Side-chain swaps in a minibinder against a peptidase inhibitor family I36 protein

The target is a peptidase inhibitor family I36 protein from Actinomycetes, possibly a single domain of it. The site poses a mixed chemical problem: a strand offers backbone groups for hydrogen bonding, exposed aromatic rings lie beside it, and charged side chains cluster at one end. A binder has to replace the water around these groups without crowding them. All structures here are predicted, and every binding outcome is computed from them, not measured.

Target sequence: MRKVKMMRTAAALALAVGTMTAVTATQAQAAEAAASHGCPSGYVCAYPGAGWNGDRPSHKWYTYGAHNLSNMVGTYRLYNNQTGGATVRTCTGYNGTGCQGYLPAGWYIDKDMTPINSITLQP

Starting binder, 71 residues: MEVKVKRIEYDDYYVEEYTVDGVPFRIYYKDGKPFMVAFPASFDKLELILEVIKEILKENGYSDVKDLQKV

This is the structural model for those sequences.
């Protein structure tokens, strides 16, 4: 599995822009657009635990920029349901400082939010 | 089992996007170590996919996805 990485010439895997056939996954989700796990289109949502919490997010964010967090202890599922290819980052500092990685629209992570003090939403 | 891997480079980290039997997921790496695993919302985490991820993380010194959640 990791040995595929060592082949480097697995540039054929770039050919699997068919991972962008994740496209098909998002297309197959057309019927679930309104039920995007209770997260309205254009929002980033957080759910307590490593699951969808019965499609009931505990937190939602819409506006671009930094959002300081409070009392988010333990594992949350962070789901990016933004539009236009917008991303979200988790940040150990307040006001969008100390951020790591970009989570693309249509994707989620399960993350211990205890050390996270802000998130950033960006186009 | 058909496994495909694509590497995406960024300034201070890289991403390996895996596709296992048509189901994609991403592992994010910084300084040669995984720090985040992302999944498309259109697919629930499948038992098989979780086992594959566990094996990848094991090769990097972690026992489970949740060990990354604190990094």
């Amino acid at each position: 599995m990791r040995k595929v990485k060592m082949m480097r010439t697995a540039a054929a895997l770039a050919l699997a822009v068919g991972t962008m056939t994740a496209v098909t996954a998002t297309q197959a989700q057309a019927a679930e657009a309104a039920a995007s796990h209770g997260c309205p289109s254009g929002y980033v949502c957080a759910y307590p635990g490593a699951g969808w919490n019965g499609d009931r997010p505990s937190h939602k964010w819409y506006t671009y920029g930094a959002h300081n967090l409070s009392n988010m202890v333990g594992t949350y599922r962070l789901y990016n349901n933004q539009t236009g290819g917008a991303t979200v980052r988790t940040c150990t500092g307040y006001n969008g400082t100390g951020c790591q990685g970009y989570l693309p629209a249509g994707w989620y992570i399960d993350k211990d939010m205890t050390p996270i003090n802000s998130i950033t939403l960006q186009p | 089992m058909e496994v495909k891997v694509k590497r995406i480079e960024y300034d201070d980290y890289y991403v390996e996007e895996y596709t296992v039997d048509g189901v994609p997921f991403r592992i994010y790496y910084k300084d040669g170590k995984p720090f985040m695993v992302a999944f498309p919302a259109s697919f629930d985490k499948l038992e098989l996919i979780l086992e594959v991820i566990k094996e990848i993380l094991k090769e990097n010194g972690y026992s489970d996805v949740k060990d990354l959640q604190k990094v």

Each variant is made from, and compared with, the best design so far, called the parent sequence.

1. The swap is F35→L, in binder strand 4, where the phenyl ring lies against target Q100 and G101. Compared with the parent sequence, it produces looser predicted binding and is dropped. The pose shifts, and leucine only grazes Q100. Glycine leaves the target's backbone exposed, and a flat ring probably covers it better than a branched chain does.

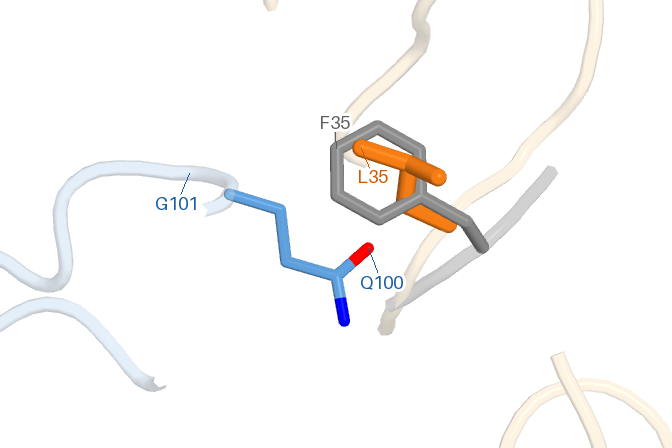
F35→L beside target Q100 and G101, with the old side chain gray, the new one orange and target residues blue. Here and below, any dashes link polar atoms that lie close in one sampled model; the text follows the consensus of the predictions, so the two can differ.

2. A41→I changes a binder loop residue that nestles against target W52 and Y79 and shares a backbone hydrogen bond with G106. If this swap is made, the binder is predicted to bind far worse, so alanine stays. The variant has no reliable docked position. The space beside the aromatic rings likely suits a methyl group but not a bulky, β-branched side chain.

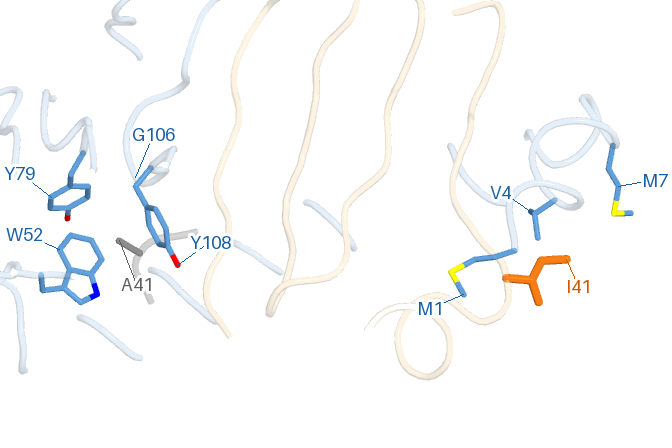
A41→I laid onto the parent's pose, near target W52, Y79, G106 and Y108.

3. A38→D and P40→N together replace strand 4 residues of the binder that rest on target W107. Note: the pair is expected to weaken the complex greatly, and is discarded. No trustworthy arrangement of the chains emerges. Putting polar groups, one of them charged, against the indole probably costs hydration with little return, though neither swap is tested alone.

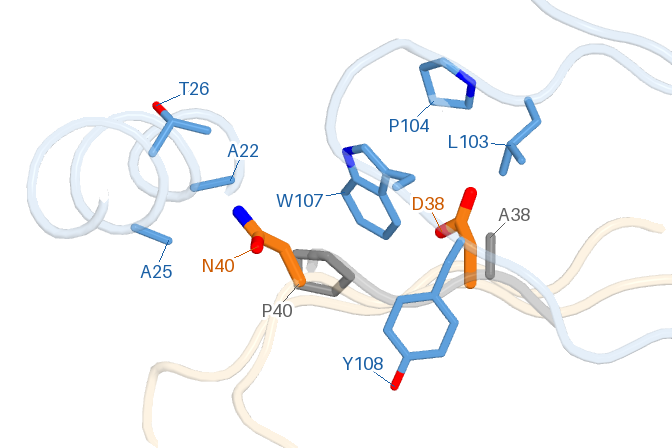
A38→D and P40→N laid onto the parent's pose, near target L103, P104, W107 and Y108.

4. K70→M removes a charge from binder helix 2, where lysine leans on target D112. The variant gives roughly equivalent predicted binding and is not adopted. Methionine finds no lasting contact, the pose moves, and binder Q69 loses its backbone bond to D112. The lysine contact seems to contribute little, despite the opposite charges.

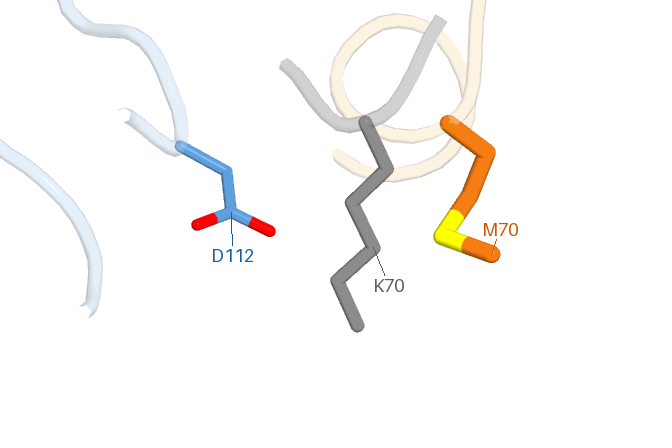
K70→M with target D112.

5. I49→V trims a residue in binder helix 1 that has no regular contact with the target. With this swap, the binder is predicted to bind better, and the variant becomes the parent sequence. Valine also stays off the target, but the pose shifts. Binder A41 gains a backbone hydrogen bond to target H37 and leaves W52, binder Q69 leaves target K111, and binder K45 no longer sits near the like-charged target R77. Relief of that repulsion may help, but any effect is indirect.

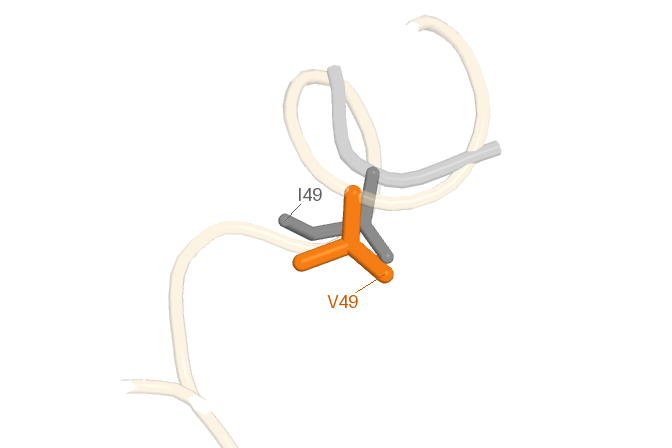
I49→V, with no target residue close enough to draw.

6. M36→Y puts a ring on binder strand 4, where methionine touches target I109. Note: this swap is expected to weaken the complex, and methionine is retained. Tyrosine hydrogen-bonds to target T90 and lies against Q100, G101, I109 and K111. These contacts look favorable and do not explain the loss.

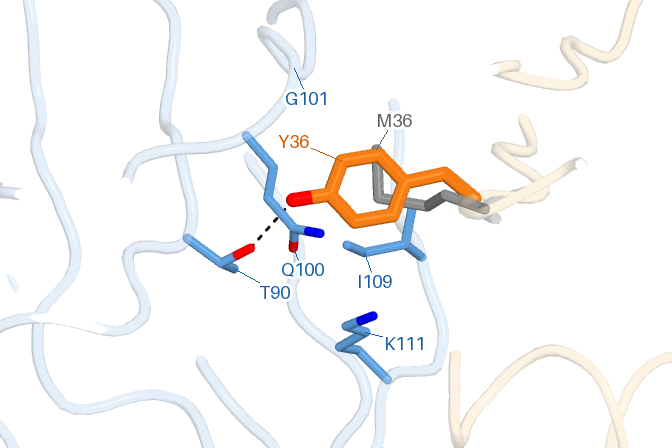
M36→Y with the old binder laid onto the new pose, among target T90, Q100, G101, I109 and K111.

7. F39→P alters a binder strand 4 residue that both pairs its backbone with target Y108 and packs against it. Relative to the parent sequence, predicted binding is far looser, and the swap is rejected. The model cannot place the variant with confidence. Proline has no amide hydrogen and fits poorly within a strand, so it probably breaks the pairing as well as removing the aromatic contact.

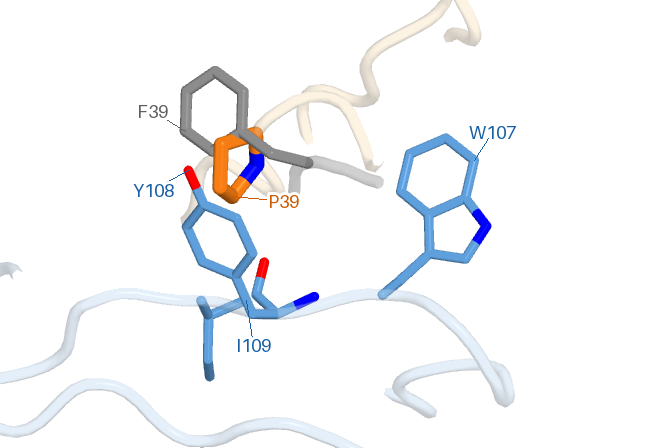
F39→P laid onto the parent's pose, beside target W107, Y108 and I109.

8. A41→P acts on the binder alanine that now touches target Y79 and bonds through its backbone to H37 and G106. If it is made, the binder is predicted to bind much worse, so it is set aside. Proline keeps the H37 bond and touches W52 and Y79, but the G106 bond is gone. In the shifted pose, binder Y28 stops packing on target G101 and Y102, while binder K45 gains a salt bridge to target D110 but again approaches R77. Taken with isoleucine, this suggests the position needs both a small side chain and a free backbone NH.

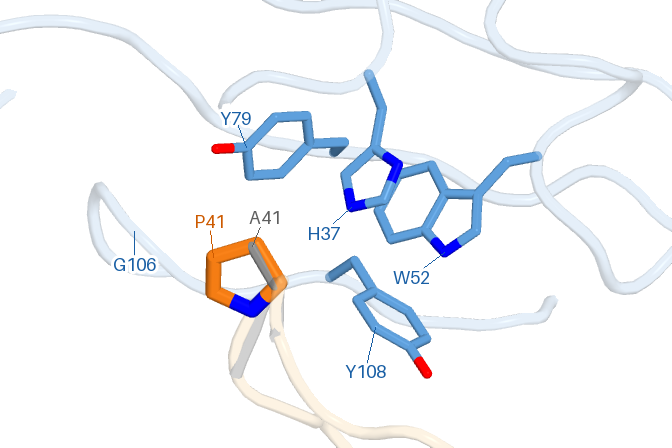
A41→P with the old binder laid onto the new pose, near target H37, W52, Y79 and G106.

9. Y13→L replaces a binder loop tyrosine that covers target G101 and Y102 and hydrogen-bonds to the Y102 backbone. Note: the swap is expected to weaken the complex, and is not kept. Leucine reaches only G101. Binder Y10 picks up target Y102 and binder R26 picks up target P104, but these apparently do not make up for the missing ring and hydroxyl.

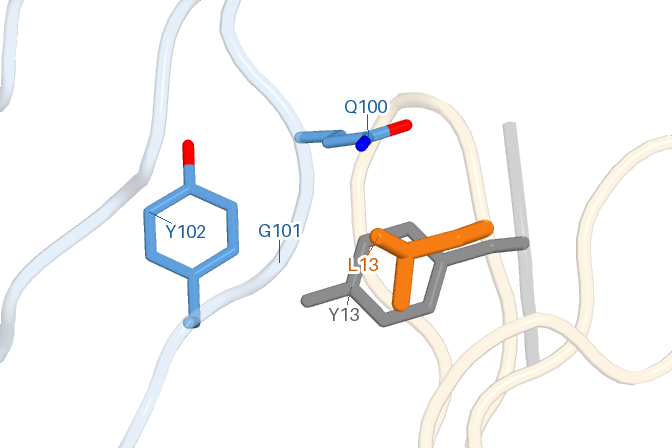
Y13→L beside target Q100, G101 and Y102.

10. Q69→N shortens a binder helix 2 residue whose backbone bonds with that of target D112. Against the parent sequence, it gives looser modelled binding, and glutamine remains. Asparagine bonds to the target D110 backbone and touches K111, but the D112 link disappears. The shorter amide may reach its partner only at the expense of that backbone pairing.

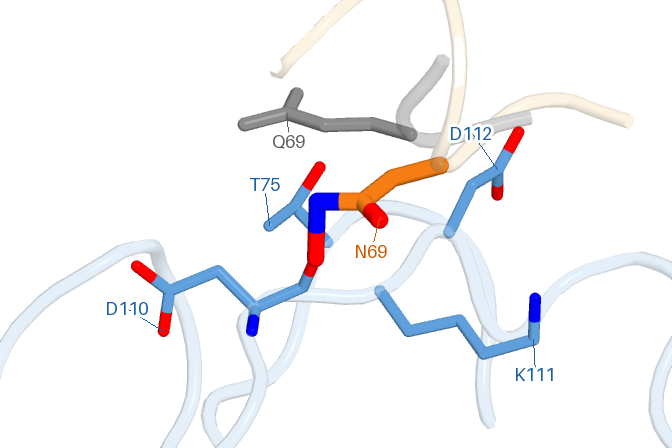
Q69→N with target T75, D110, K111 and D112.

11. V37→L and L46→P are made together. Binder V37, in strand 4, brushes target Y108 and I109, while binder L46, in helix 1, makes no persistent contact. With both swaps, the binder is predicted to bind better, and both enter the parent sequence. L37 still only brushes the same residues, and P46 just reaches Y108. Binder A41 regains target W52, while binder P24 leaves target W107 and binder Y28 stops packing on target G101 and Y102. Proline often suits the start of a helix, and leucine may adjust the binder's own packing, but the credit cannot be divided.

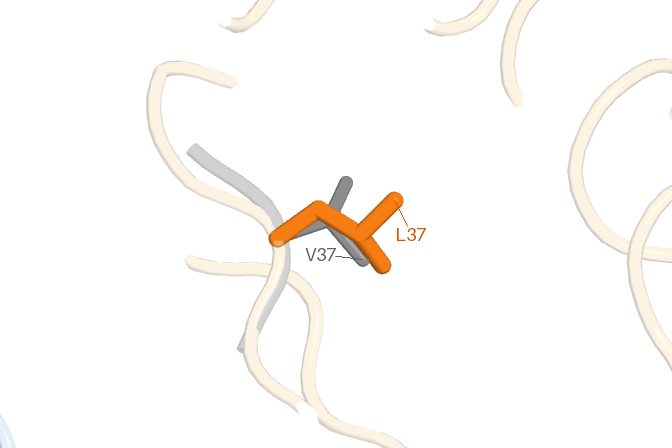
V37→L, with no target residue near enough to draw.

12. Y13→I changes the binder tyrosine that still lies on target G101 and Y102 and bonds to the Y102 backbone. Note: this is expected to weaken the complex severely, so tyrosine stays. Like leucine, isoleucine touches only G101, again suggesting that an aliphatic chain cannot replace the phenol. The contacts do not explain why this penalty is larger.

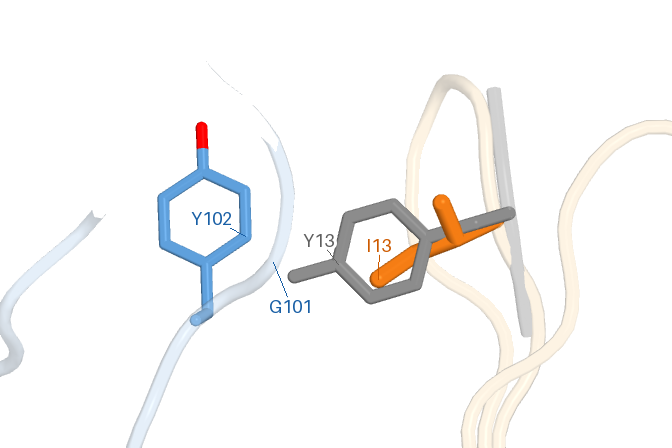
Y13→I with the old binder laid onto the new pose, beside target G101 and Y102.

13. M36→Y is made in a parent sequence that now carries L37 and P46, with the methionine still against target I109. The swap produces tighter predicted binding and is carried forward. Tyrosine bonds to both the side chain and backbone of target T90, and packs against Q100, G101, I109 and K111. Binder Y28 settles back onto target G101 and Y102, and the backbone of binder F35 bonds to target K111. The same swap was unfavorable in variant 6, so the intervening pair of changes probably lets the ring fit better.

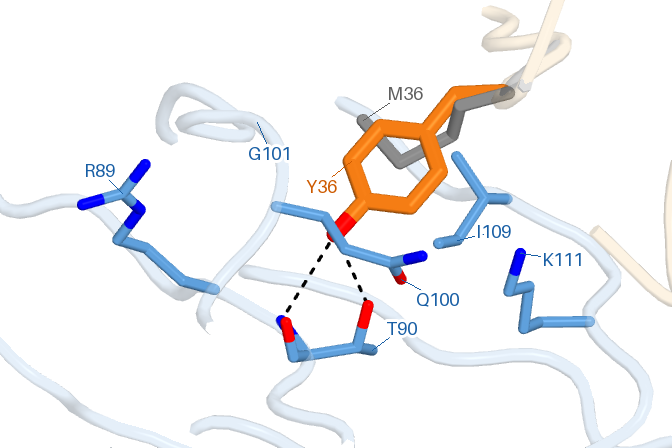
M36→Y with the old binder laid onto the new pose, among target R89, T90, Q100, G101, I109 and K111.

14. Y13→F and L68→D come together. The first removes the binder hydroxyl that bonds to the target Y102 backbone, and the second replaces a helix 2 leucine that skims target K111. If both are made, the binder is predicted to bind worse, and neither is kept. F13 preserves the packing on G101 and Y102 without the hydrogen bond, and D68 finds no stable partner. The pose shifts, and binder Q69 loses its hydrogen bond to target T75 and its contact with K111. A role for the hydroxyl fits all the swaps at position 13, but D68 may share the blame.

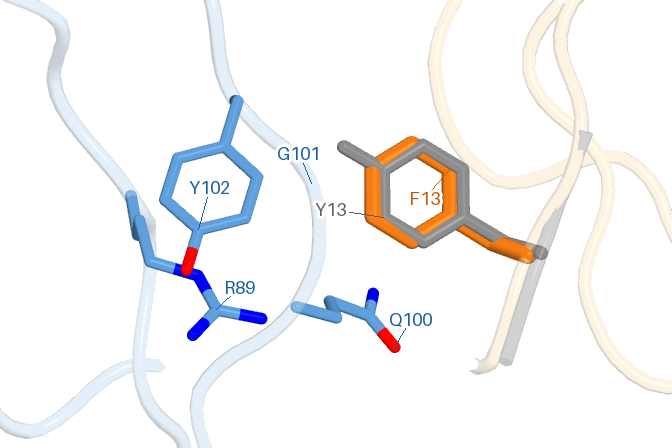
Y13→F near target R89, Q100, G101 and Y102.

15. E16→L replaces an acid in binder strand 2 that has no consistent target contact. Note: the swap is expected to strengthen the complex, and it joins the parent sequence. Leucine also makes no steady contact, and binder F35 and Q69 lose their links to target K111. The contacts do not account for the gain, though leucine might stabilize the binder's own sheet.

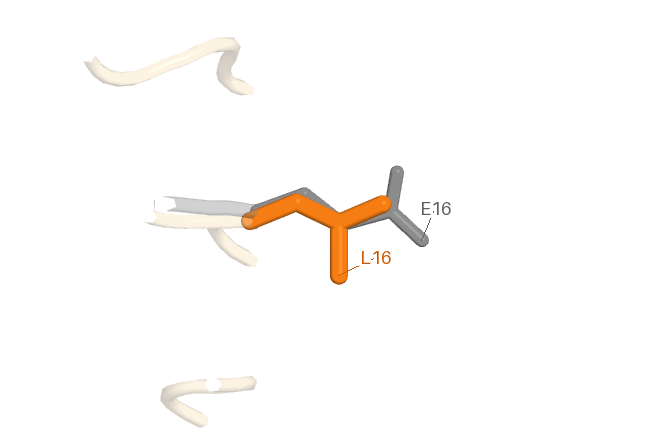
E16→L, with no target residue within drawing range.

16. Y36→G removes the binder side chain that bonds to target T90 and fills the space among Q100, G101, I109 and K111. Compared with the parent sequence, predicted binding is much looser, and tyrosine is retained. Glycine barely reaches I109, and binder A38 comes off target W107. The swap likely empties a well-filled space and also makes strand 4 more flexible.

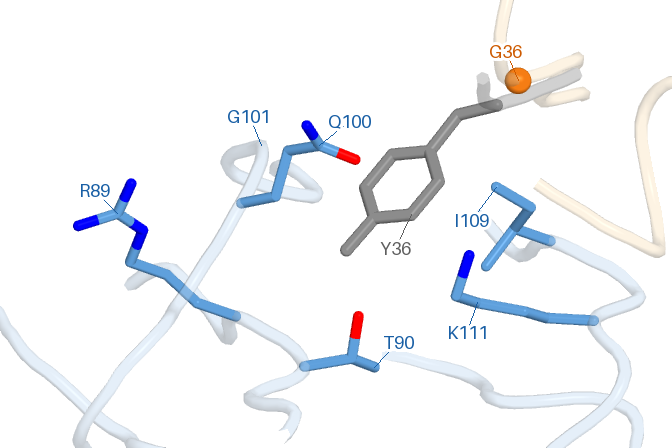
Y36→G among target R89, T90, Q100, G101, I109 and K111.

17. F35→L is made next to binder Y36, with the phenyl ring still on target Q100 and G101. With this swap, the binder is predicted to bind far worse, so phenylalanine stays. Leucine packs against Q100 but misses G101. Both tests lose the glycine contact, which supports the idea that this patch favors a flat ring.

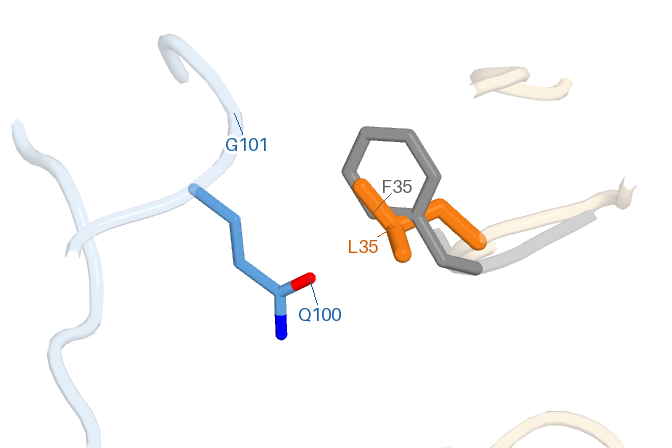
F35→L beside target Q100 and G101.

18. Y10→L changes a binder loop residue with no sustained hold on the target. Note: it is expected to leave the complex essentially unchanged, and is not adopted. Leucine makes no lasting contact either. This tyrosine seems dispensable, unlike Y13, probably because it lies outside the working interface.

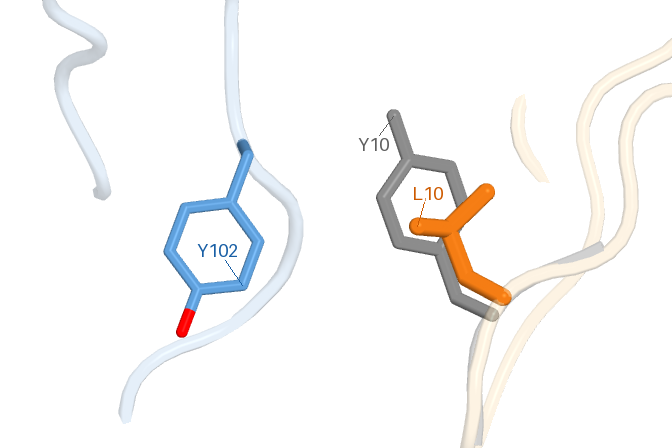
Y10→L near target Y102.

19. R26→Y and F39→W are combined. Binder R26, in strand 3, lies on target W107, and binder F39 pairs with and packs against target Y108. Relative to the parent sequence, they produce far looser predicted binding, and both are dropped. Y26 still touches W107, and W39 keeps both the pairing and the packing with Y108, so the contacts do not explain the result. Crowding by the larger ring or loss of arginine's charge could contribute, but neither swap is isolated.

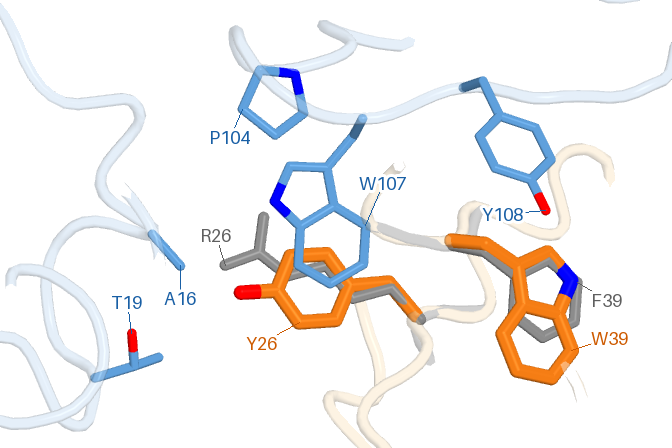
R26→Y and F39→W with the old binder laid onto the new pose, near target P104, W107 and Y108.

The best design overall is variant 15, which carries E16→L, M36→Y, V37→L, L46→P and I49→V. It is predicted to bind far better than the starting binder, with a confidently modelled interface.

Final binder: MEVKVKRIEYDDYYVLEYTVDGVPFRIYYKDGKPFYLAFPASFDKPELVLEVIKEILKENGYSDVKDLQKV

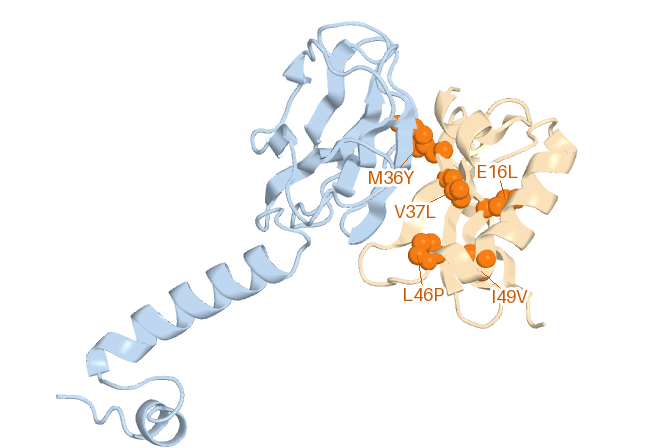
The final complex, with the target pale blue, the binder pale orange and the side chains that differ from the start as orange spheres.

For this target, the predictions favor a binder strand that pairs with the target's backbone, from binder F39 to target Y108 and from binder A41 to target G106. Position 41 does best as alanine, small enough to sit against target W52 and Y79. Target W107 is covered by the compact, nonpolar binder A38 and P40, together with R26. At the charged end, glutamine is preferred to asparagine at binder position 69, where it bonds to target T75 and the D112 backbone.

Along target Q100, G101 and Y102, the predictions favor aromatic rings: phenylalanine at binder position 35 and tyrosine at 13, whose hydroxyl reaches the Y102 backbone, as does that of binder Y28. Tyrosine at binder position 36 adds hydrogen bonds to target T90, but is favored only once L37 and P46 are present. Swaps with little or no target contact can also improve predicted binding, so the binder's framework deserves attention.

The predictions disfavor proline at binder positions 39 and 41, bulk at 41, aliphatic replacements at 13 and 35, and glycine at 36. They also disfavor the polar pair D38 and N40 against target W107, and the combination of Y26 with W39.